Redesigning a nanobody against a Ralstonia sulfur transfer protein, one candidate at a time

The target is a sulfur transfer protein from Ralstonia; the sequence used may be a single domain of it.

Target sequence: MARTLRRARIARTCFAMTLNVTLNDLSLALPAGSTLADAIAFVTTTAAPQLQIAPPFAASVNGDFVPKARHAQHALRSGDRIALVQPVVGG

Starting binder, a nanobody numbered sequentially from its first residue: QVQLVETGGGLVQPGGSLRLSCTASGFTVSDYFMTWYRQAPGKQRELVAVIFGGSDRTNYTDSVRGRFTISRDNTKNMVYLQMNSLKPEDTAVYYCNVFNSDSWGQGTQVTVSS

The two are predicted to dock like this:
Amino acid sequence: MARTLRRARIARTCFAMTLNVTLNDLSLALPAGSTLADAIAFVTTTAAPQLQIAPPFAASVNGDFVPKARHAQHALRSGDRIALVQPVVGG
Amino acid sequence: QVQLVETGGGLVQPGGSLRLSCTASGFTVSDYFMTWYRQAPGKQRELVAVIFGGSDRTNYTDSVRGRFTISRDNTKNMVYLQMNSLKPEDTAVYYCNVFNSDSWGQGTQVTVSS
């Protein structure tokens, strides 16, 4: 029988000071403790041309809409998928 | 031109305190996530503290939480790291930076030795 040697995965500091999320087409590293509001501020300050949309945004995290009043309280975790979209204007 | 200059390092006994200063020019520190990193000999540079742009919210790596305090002075455009209860394992070169920037200054050496 072939002997299978499995390397134990060492959990590197899962509380490292950074977390990784996606925002639309962007992969972002953010400081641990970042909220949705922080992510939006970061990309609008540093990556606005790559974002290809302008404020105001409608926002979701992992498919769930987050109202603007809740952006500052919505804590992010590594692996979160943020979608920003322009609100649809009725016409 | 963006510049960040770290000062305030030195030799200190275990249990002692130091305050590091970071003088920023070419941008406004309150608009950005400002950070302190450190690099001990033979180790990779690690993020130690962050102060979030637009607020006074902060976060720290576990090994310094409760001992180090990051702060900023928006009128002087400066960032600080108050380091209390220093331990030999805090010995490192300390760097100030904007979060996720790859442009590093010379840093300031902190040595904690009995």

Everything said here about structure or binding, including which candidates did better, comes from a model's prediction and not from an experiment.

The first candidate carried the mutation Phe52 to Tyr, in CDR2 of the binder. In the starting design, which was the first incumbent, Phe52 lay against Pro31, Gly33, Ser34 and Asp38 of the target. Upon this mutation, the complex with the target was predicted to form less readily, so the incumbent stayed. Tyr52 kept its contacts with target Pro31, Ser34 and Asp38 and gained a hydrogen bond to Ser34, but the binder shifted in its modelled pose. Binder Tyr32 lost target Thr45, and binder Val50 lost target Pro31. One hydrogen bond may not have repaid those losses.

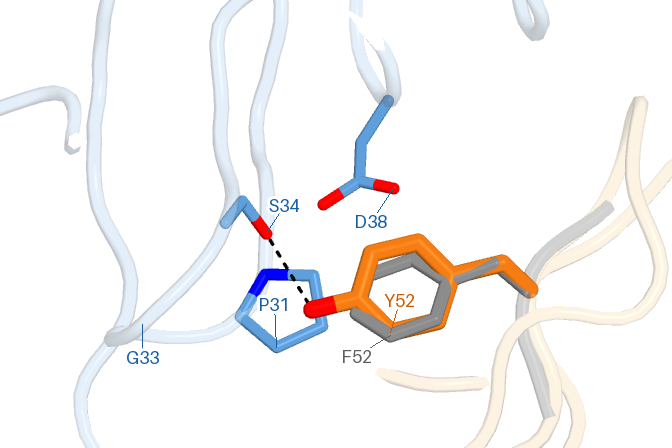
Phe52 (gray) to Tyr (orange) in the binder, with target residues Pro31, Gly33, Ser34 and Asp38 in blue and the old binder laid onto the new pose. Dashes in these pictures mark polar contacts in a single prediction; a bond that most other predictions lack is treated as absent in the text.

Next came Gly53 to Leu, also in CDR2. Glycine has no side chain to offer, and Gly53 made no steady contact with the target. When Leu53 was introduced into the incumbent, binding to the target was predicted to improve, and the mutation was carried forward. Leu53 rested on target Ala41, and binder Phe33 picked up a contact with target Leu30. The likely reason is simple: a greasy side chain now covered a small greasy residue that had been left bare.

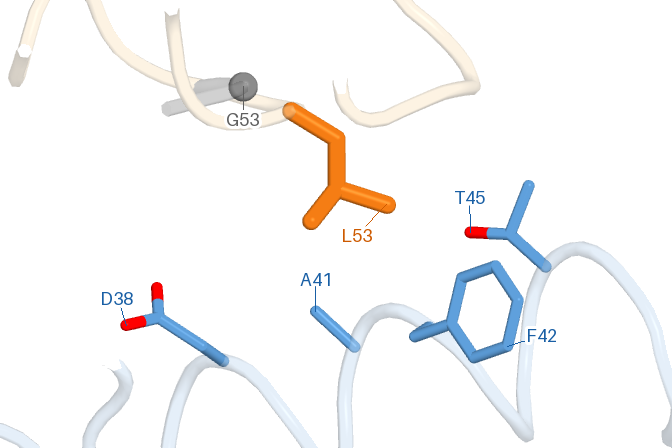
Gly53 to Leu in the binder, with target residues Asp38, Ala41, Phe42 and Thr45.

The following candidate changed Phe33 to Tyr, in CDR1. Phe33 touched four target residues: Leu30, Pro31, Asp38 and Phe42. Change: Phe33 to Tyr. Predicted effect on the binder's hold on the target: much looser. The incumbent stayed. Tyr33 still met target Pro31 and formed a hydrogen bond to the backbone of Asp38, yet its packing against Leu30 and Phe42 was gone. The added hydroxyl is polar, and it was probably a poor match for such a hydrophobic patch.

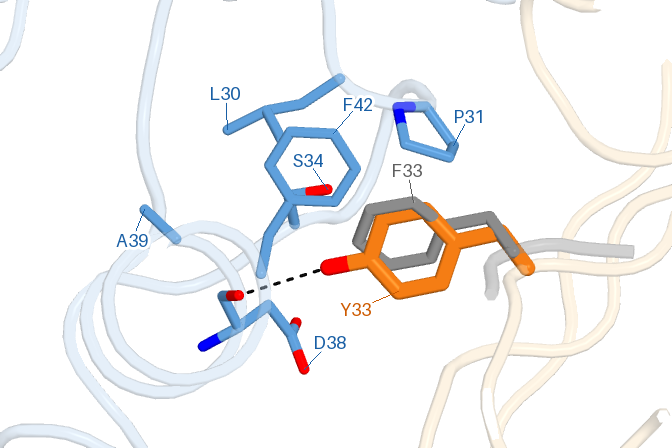
Phe33 to Tyr in the binder, with target residues Leu30, Pro31, Ser34, Asp38, Ala39 and Phe42.

Attention returned to position 53 with Leu53 to Ile. Leu53 was in contact with target Ala41. If this mutation was introduced into the binder, binding was expected to stay about the same, and the incumbent was kept. Ile53 held on to target Ala41 and also reached Phe42. Leucine and isoleucine are equally greasy and nearly equal in bulk, which probably explains why the exchange mattered so little.

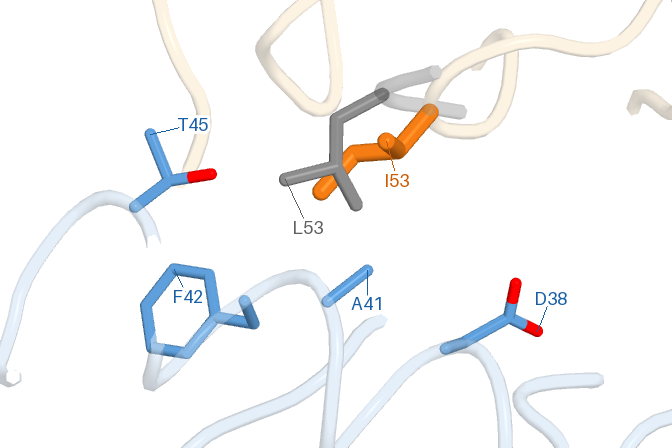
Leu53 to Ile in the binder, with target residues Asp38, Ala41, Phe42 and Thr45.

The next mutation was Asp31 to Tyr, in CDR1. Asp31 sat at the margin of the interface, with only a slight contact to target Thr45. Computed Asp31 to Tyr against the incumbent: positive for predicted binding, and Tyr31 was carried forward. The new ring packed against target Thr45. The pose also moved: binder Val50 and Asn59 now met target Phe15, and binder Phe52 met Ala32, while binder Leu47 let go of target Met17 and Asn59 gave up its hydrogen bond to the backbone of Ala32. A large aromatic side chain offers more contact surface than a short charged one, which may account for the gain.

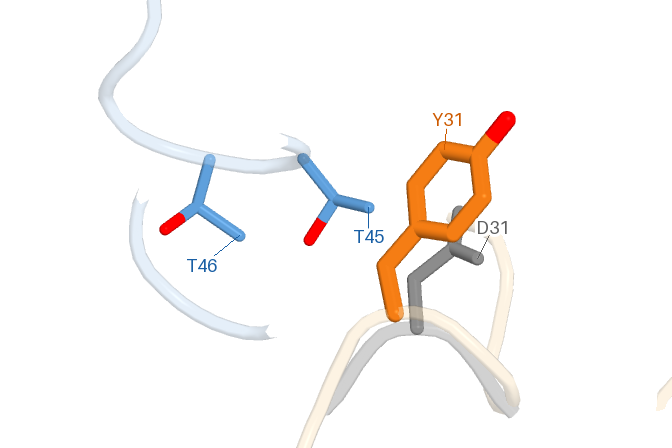
Asp31 to Tyr in the binder, with target residues Thr45 and Thr46.

Two mutations then arrived together: Asn59 to Trp in CDR2 and Phe99 to Tyr in CDR3. Asn59 touched target Phe15, while Phe99 lay against Thr18, Ala29, Leu30 and Pro31. The double variant, scored against the target, showed a large predicted loss in affinity, and the incumbent stayed. Trp59 still touched target Phe15. Tyr99 gained a hydrogen bond to Thr18 but no longer packed on Thr18 or Ala29, and binder Thr61 lost Phe15. The polar hydroxyl on Tyr99 may have suited this mostly greasy strand poorly, but the pair cannot be separated, so the bulky Trp59 could equally be to blame.

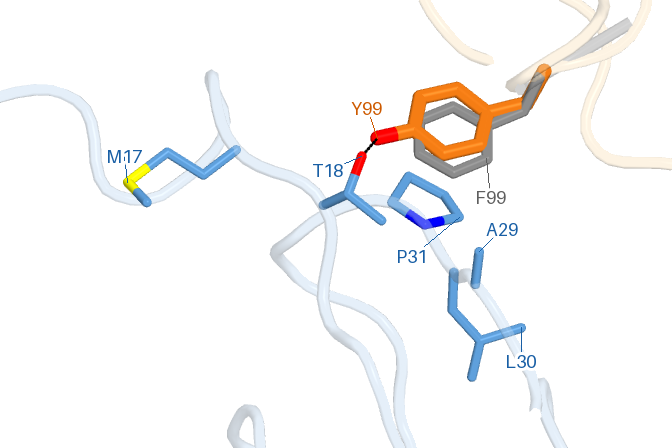
Phe99 to Tyr in the binder, with target residues Met17, Thr18, Ala29, Leu30 and Pro31.

Another pair followed: Tyr31 to Asn in CDR1 and Leu53 to Arg in CDR2. Tyr31 packed on target Thr45, and Leu53 on Ala41 and Phe42. Upon these two mutations, the complex was predicted to form less readily, and neither was kept. Asn31 made no steady contact, and Arg53 touched only target Ala41. The pose shifted as well, with binder Leu47 and Val50 moving from target Phe15 to Met17. Both mutations replaced a side chain that packed well with a more polar one, which probably hurt, though the share of each is unknown.

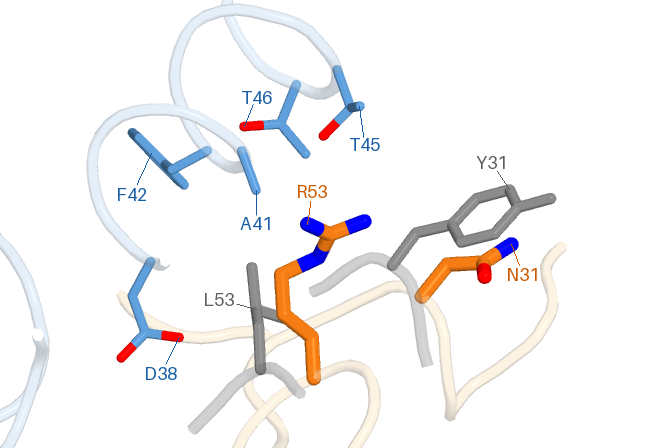
Tyr31 to Asn and Leu53 to Arg in the binder, with target residues Asp38, Ala41, Phe42, Thr45 and Thr46.

The next candidate tested Tyr32 to Gln, in CDR1. Tyr32 packed on target Thr46. When Gln32 was introduced into the incumbent, predicted binding was strongly weakened, and the mutation was dropped. Gln32 made no steady contact with the target. Nearby, binder Leu47 and Val50 lost target Phe15, and binder Phe52 lost Ala32, although binder Asn59 regained its hydrogen bond to the backbone of Ala32. Glutamine lacks the aromatic ring that had been doing the packing, a plausible cause of the drop.

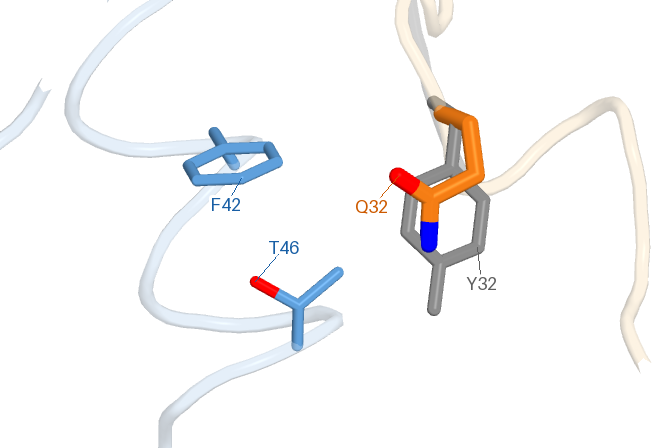
Tyr32 to Gln in the binder, with target residues Phe42 and Thr46.

Then Phe33 to Ile in CDR1 was combined with Arg57 to Pro in CDR2. Phe33 packed on target Leu30, Pro31, Asp38 and Phe42. Arg57 formed a salt bridge with target Asp38 and a hydrogen bond to the backbone of Gly33. Change: both mutations. Predicted effect on the binder's hold on the target: much looser. The incumbent stayed. The model gave no pose reliable enough to read contacts from. Proline is uncharged and cannot form a salt bridge, so that loss is a likely contributor, but this candidate does not show how much came from Ile33.

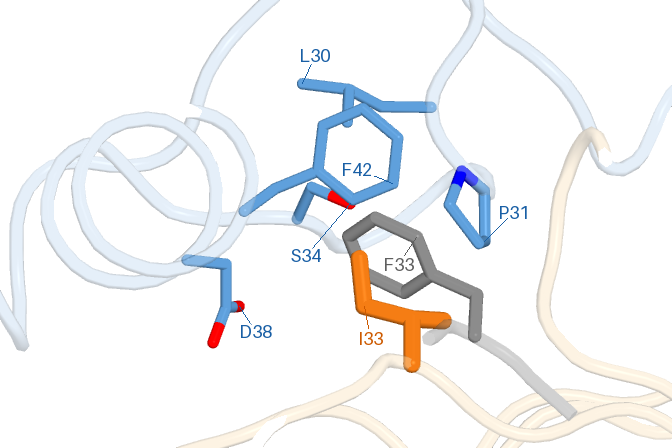
Phe33 to Ile in the binder, with target residues Leu30, Pro31, Ser34, Asp38 and Phe42.

The next candidate paired Phe52 to Tyr in CDR2 with Phe99 to Trp in CDR3. Phe52 packed on target Pro31, Ala32, Gly33, Ser34 and Asp38; Phe99 packed on Thr18, Ala29, Leu30 and Pro31. If the two were introduced together, binding was expected to improve, and both were carried forward. Tyr52 kept all five contacts and added a hydrogen bond to the backbone of target Ala32. Trp99 stayed on Thr18, Leu30 and Pro31 and made a hydrogen bond to the backbone of Ala29. Both new side chains are aromatic and can also form hydrogen bonds, which may be why they helped. Tyr52 alone had looked worse in the starting design, so its benefit may depend on Trp99 or on the other changes made since.

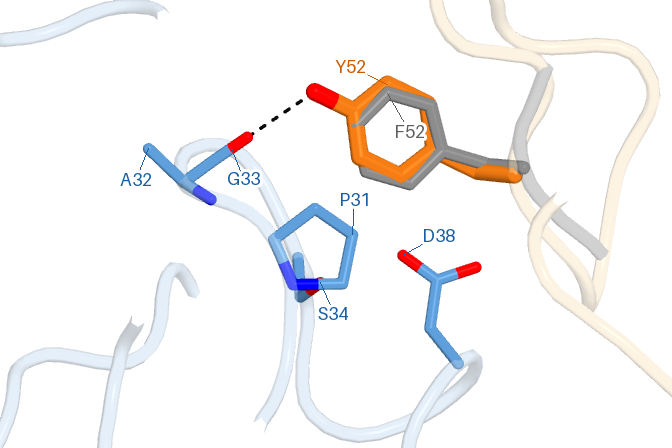
Phe52 to Tyr in the binder, with target residues Pro31, Ala32, Gly33, Ser34 and Asp38.

Phe33 to Tyr came back, this time with Trp99 to Arg in CDR3. Phe33 still covered target Leu30, Pro31, Asp38 and Phe42, and Trp99 had the contacts just described. Computed against the incumbent, the pair was strongly negative for predicted binding and was rejected. No trustworthy pose emerged, so the new contacts are unknown. Tyr33 had already fared badly by itself in an earlier incumbent. Arg99 would put a charge beside greasy residues, which may have added to the harm.

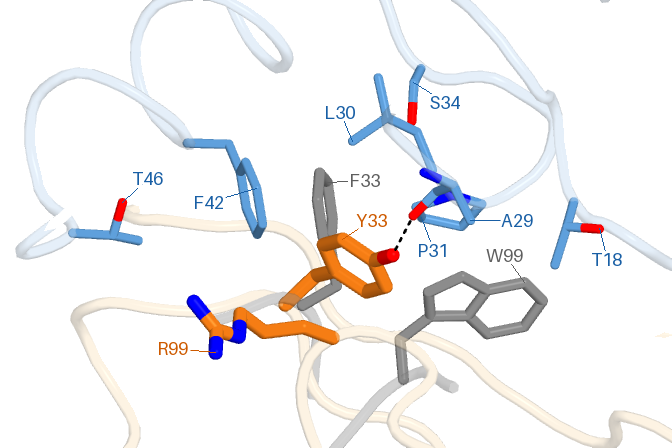
Phe33 to Tyr and Trp99 to Arg in the binder, with target residues Thr18, Ala29, Leu30, Pro31, Ser34, Phe42 and Thr46.

Phe33 to Ile was then tried as a single mutation, with the same four target residues at stake. This variant, scored against the target, gave a large predicted loss in affinity, and Phe33 was retained. Ile33 touched only target Pro31. The pose shifted: binder Tyr31 lost Thr45 and binder Tyr32 lost Phe42, while binder Trp99 and Asn100 moved onto Phe42. Isoleucine is greasy but smaller than phenylalanine and has no ring, so it probably could not cover the same patch.

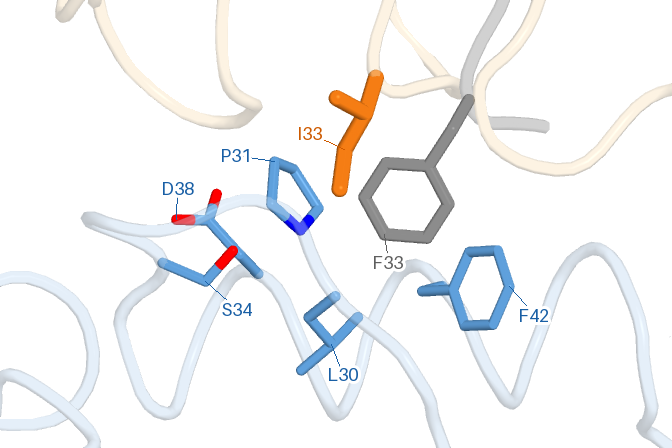
Phe33 to Ile in the binder, with target residues Leu30, Pro31, Ser34, Asp38 and Phe42.

The next mutation was Leu53 to Phe. Leu53 packed on target Ala41 and Phe42, and its backbone formed a hydrogen bond to Asp38. Upon this mutation, the complex was predicted to form far less readily, and the incumbent stayed. Phe53 still packed on target Ala41 and Phe42, but the backbone hydrogen bond was lost and the pose shifted, with binder Leu47 leaving target Phe15 and Ala16 for Met17. The side chain remained greasy, so its greater bulk is the likelier problem.

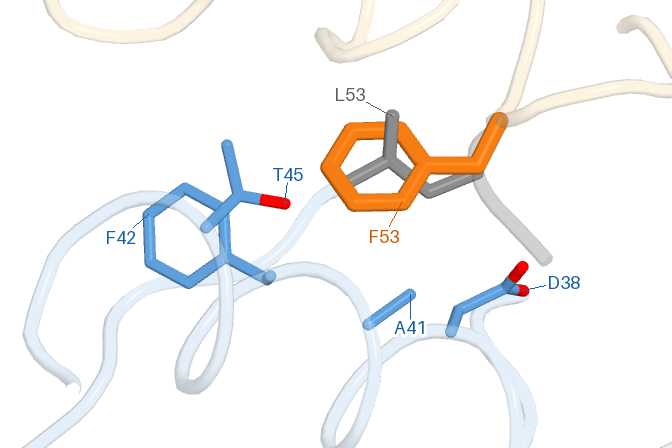
Leu53 to Phe in the binder, with target residues Asp38, Ala41, Phe42 and Thr45.

Leu53 to His followed, starting from the same contacts. When His53 was introduced into the incumbent, predicted binding was strongly weakened, and the mutation was not kept. His53 touched only target Ala41, and the backbone hydrogen bond to Asp38 disappeared. Binder Tyr31 also lost target Thr45, and Tyr32 lost Phe42. Histidine is more polar than leucine, probably a disadvantage against Ala41 and Phe42.

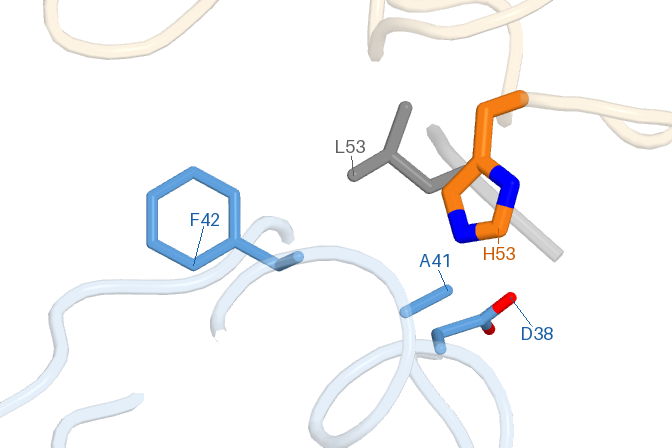
Leu53 to His in the binder, with target residues Asp38, Ala41 and Phe42.

Position 52 was next, with Tyr52 to Ser. Tyr52 packed on target Pro31, Ala32, Gly33, Ser34 and Asp38 and held a hydrogen bond to the backbone of Ala32. Change: Tyr52 to Ser. Predicted effect on the binder's hold on the target: much looser. Tyr52 stayed. Ser52 retained only a faint contact with target Asp38, and the pose shifted. Serine is probably just too small to replace the surface that the ring had covered.

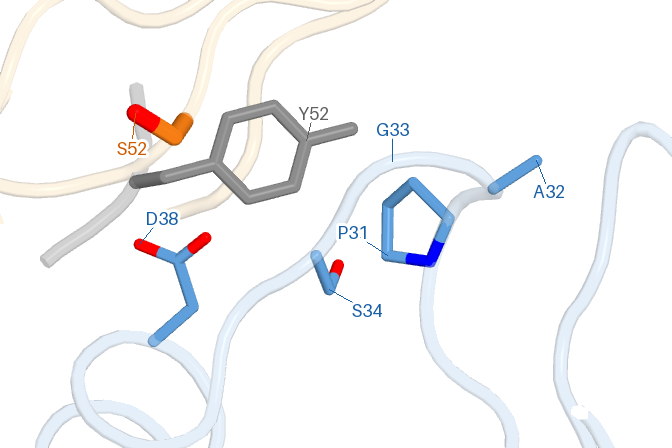
Tyr52 to Ser in the binder, with target residues Pro31, Ala32, Gly33, Ser34 and Asp38.

The candidate after that carried Tyr31 to His, in CDR1, where Tyr31 packed on target Thr45. If this mutation was introduced, binding was expected to stay about the same, and the incumbent was kept. His31 also packed on target Thr45. Both side chains are aromatic rings with some polar character, which may be all that this contact requires.

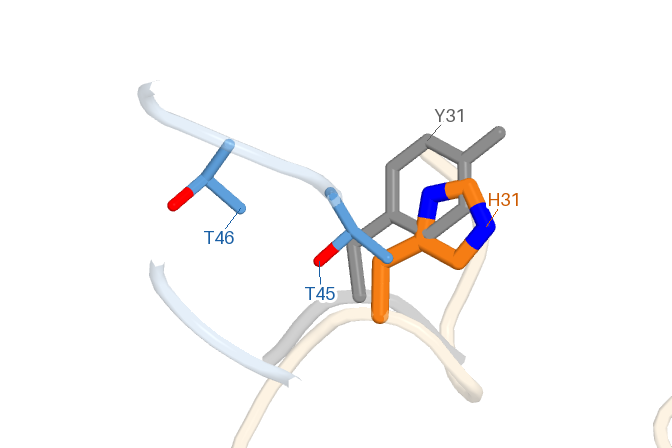
Tyr31 to His in the binder, with target residues Thr45 and Thr46.

Tyr52 to His was then tested against the same five packing contacts and the hydrogen bond to the backbone of target Ala32. Computed against the incumbent, it was strongly negative for predicted binding, and Tyr52 was kept. His52 packed on target Gly33 and Ser34 and made a hydrogen bond to Asp38, but lost Pro31 and Ala32. The pose shifted too, and binder Val50 lost target Phe15. Histidine's smaller, more polar ring probably covered Pro31 less well.

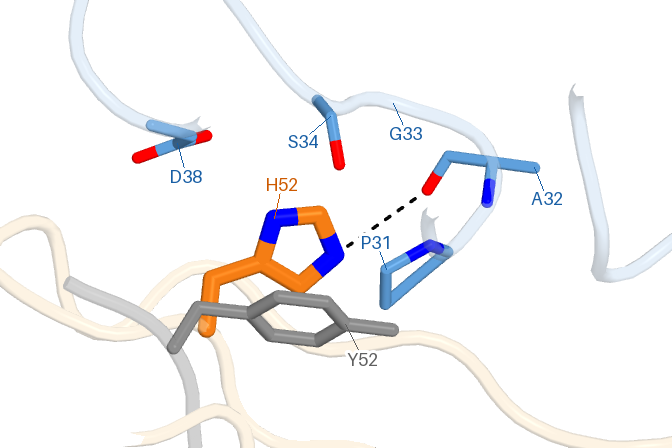
Tyr52 to His in the binder, with target residues Pro31, Ala32, Gly33, Ser34 and Asp38.

That was the last candidate. The overall best was the incumbent carrying Tyr31, Tyr52, Leu53 and Trp99, predicted to bind far better than the starting design.

Best design: QVQLVETGGGLVQPGGSLRLSCTASGFTVSYYFMTWYRQAPGKQRELVAVIYLGSDRTNYTDSVRGRFTISRDNTKNMVYLQMNSLKPEDTAVYYCNVWNSDSWGQGTQVTVSS

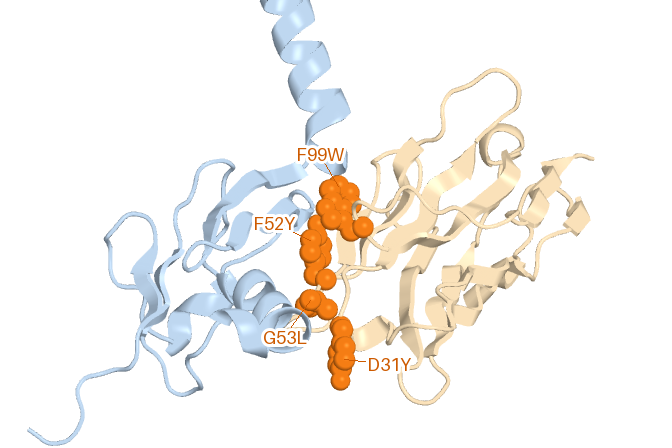
The whole final complex, with the target in pale blue, the binder in pale orange and the side chains that differ from the start as orange spheres.

Taken together, the predictions favor a binder that covers this target's greasy surface with well-fitted, mostly aromatic side chains and secures the edge with a charge pair. Position 33 should be Phe, which spans target Leu30, Pro31, Asp38 and Phe42; Tyr and Ile each did far worse there alone. Position 32 favors Tyr over Gln, the only alternative tried. Position 31 favors an aromatic ring against target Thr45: Tyr and His were about equal, and Asp was worse.

Position 53 calls for a medium-sized greasy side chain over target Ala41 and Phe42. Leu and Ile were similar, Gly was worse, and Phe and His were much worse. Position 52 needs a large aromatic ring across target Pro31 to Ser34 and Asp38, since Ser and His both failed badly in the predictions. The choice between Phe and Tyr seems to depend on the rest of the design.

Other lessons are less certain. Trp99 came in with Tyr52, and Tyr99 and Arg99 were tested only alongside other mutations, so the preference for Trp is suggestive. Arg57 pairs with target Asp38 and looks worth keeping, but its only replacement, Pro, was tested together with Ile33. Trp59 was likewise never tried alone. Binder Leu47, Val50 and Thr61 touch target Phe15 in the best design but were never varied. What the predictions advise against is polar or charged side chains facing the greasy patches, small ones where a ring is needed, and extra bulk at position 53.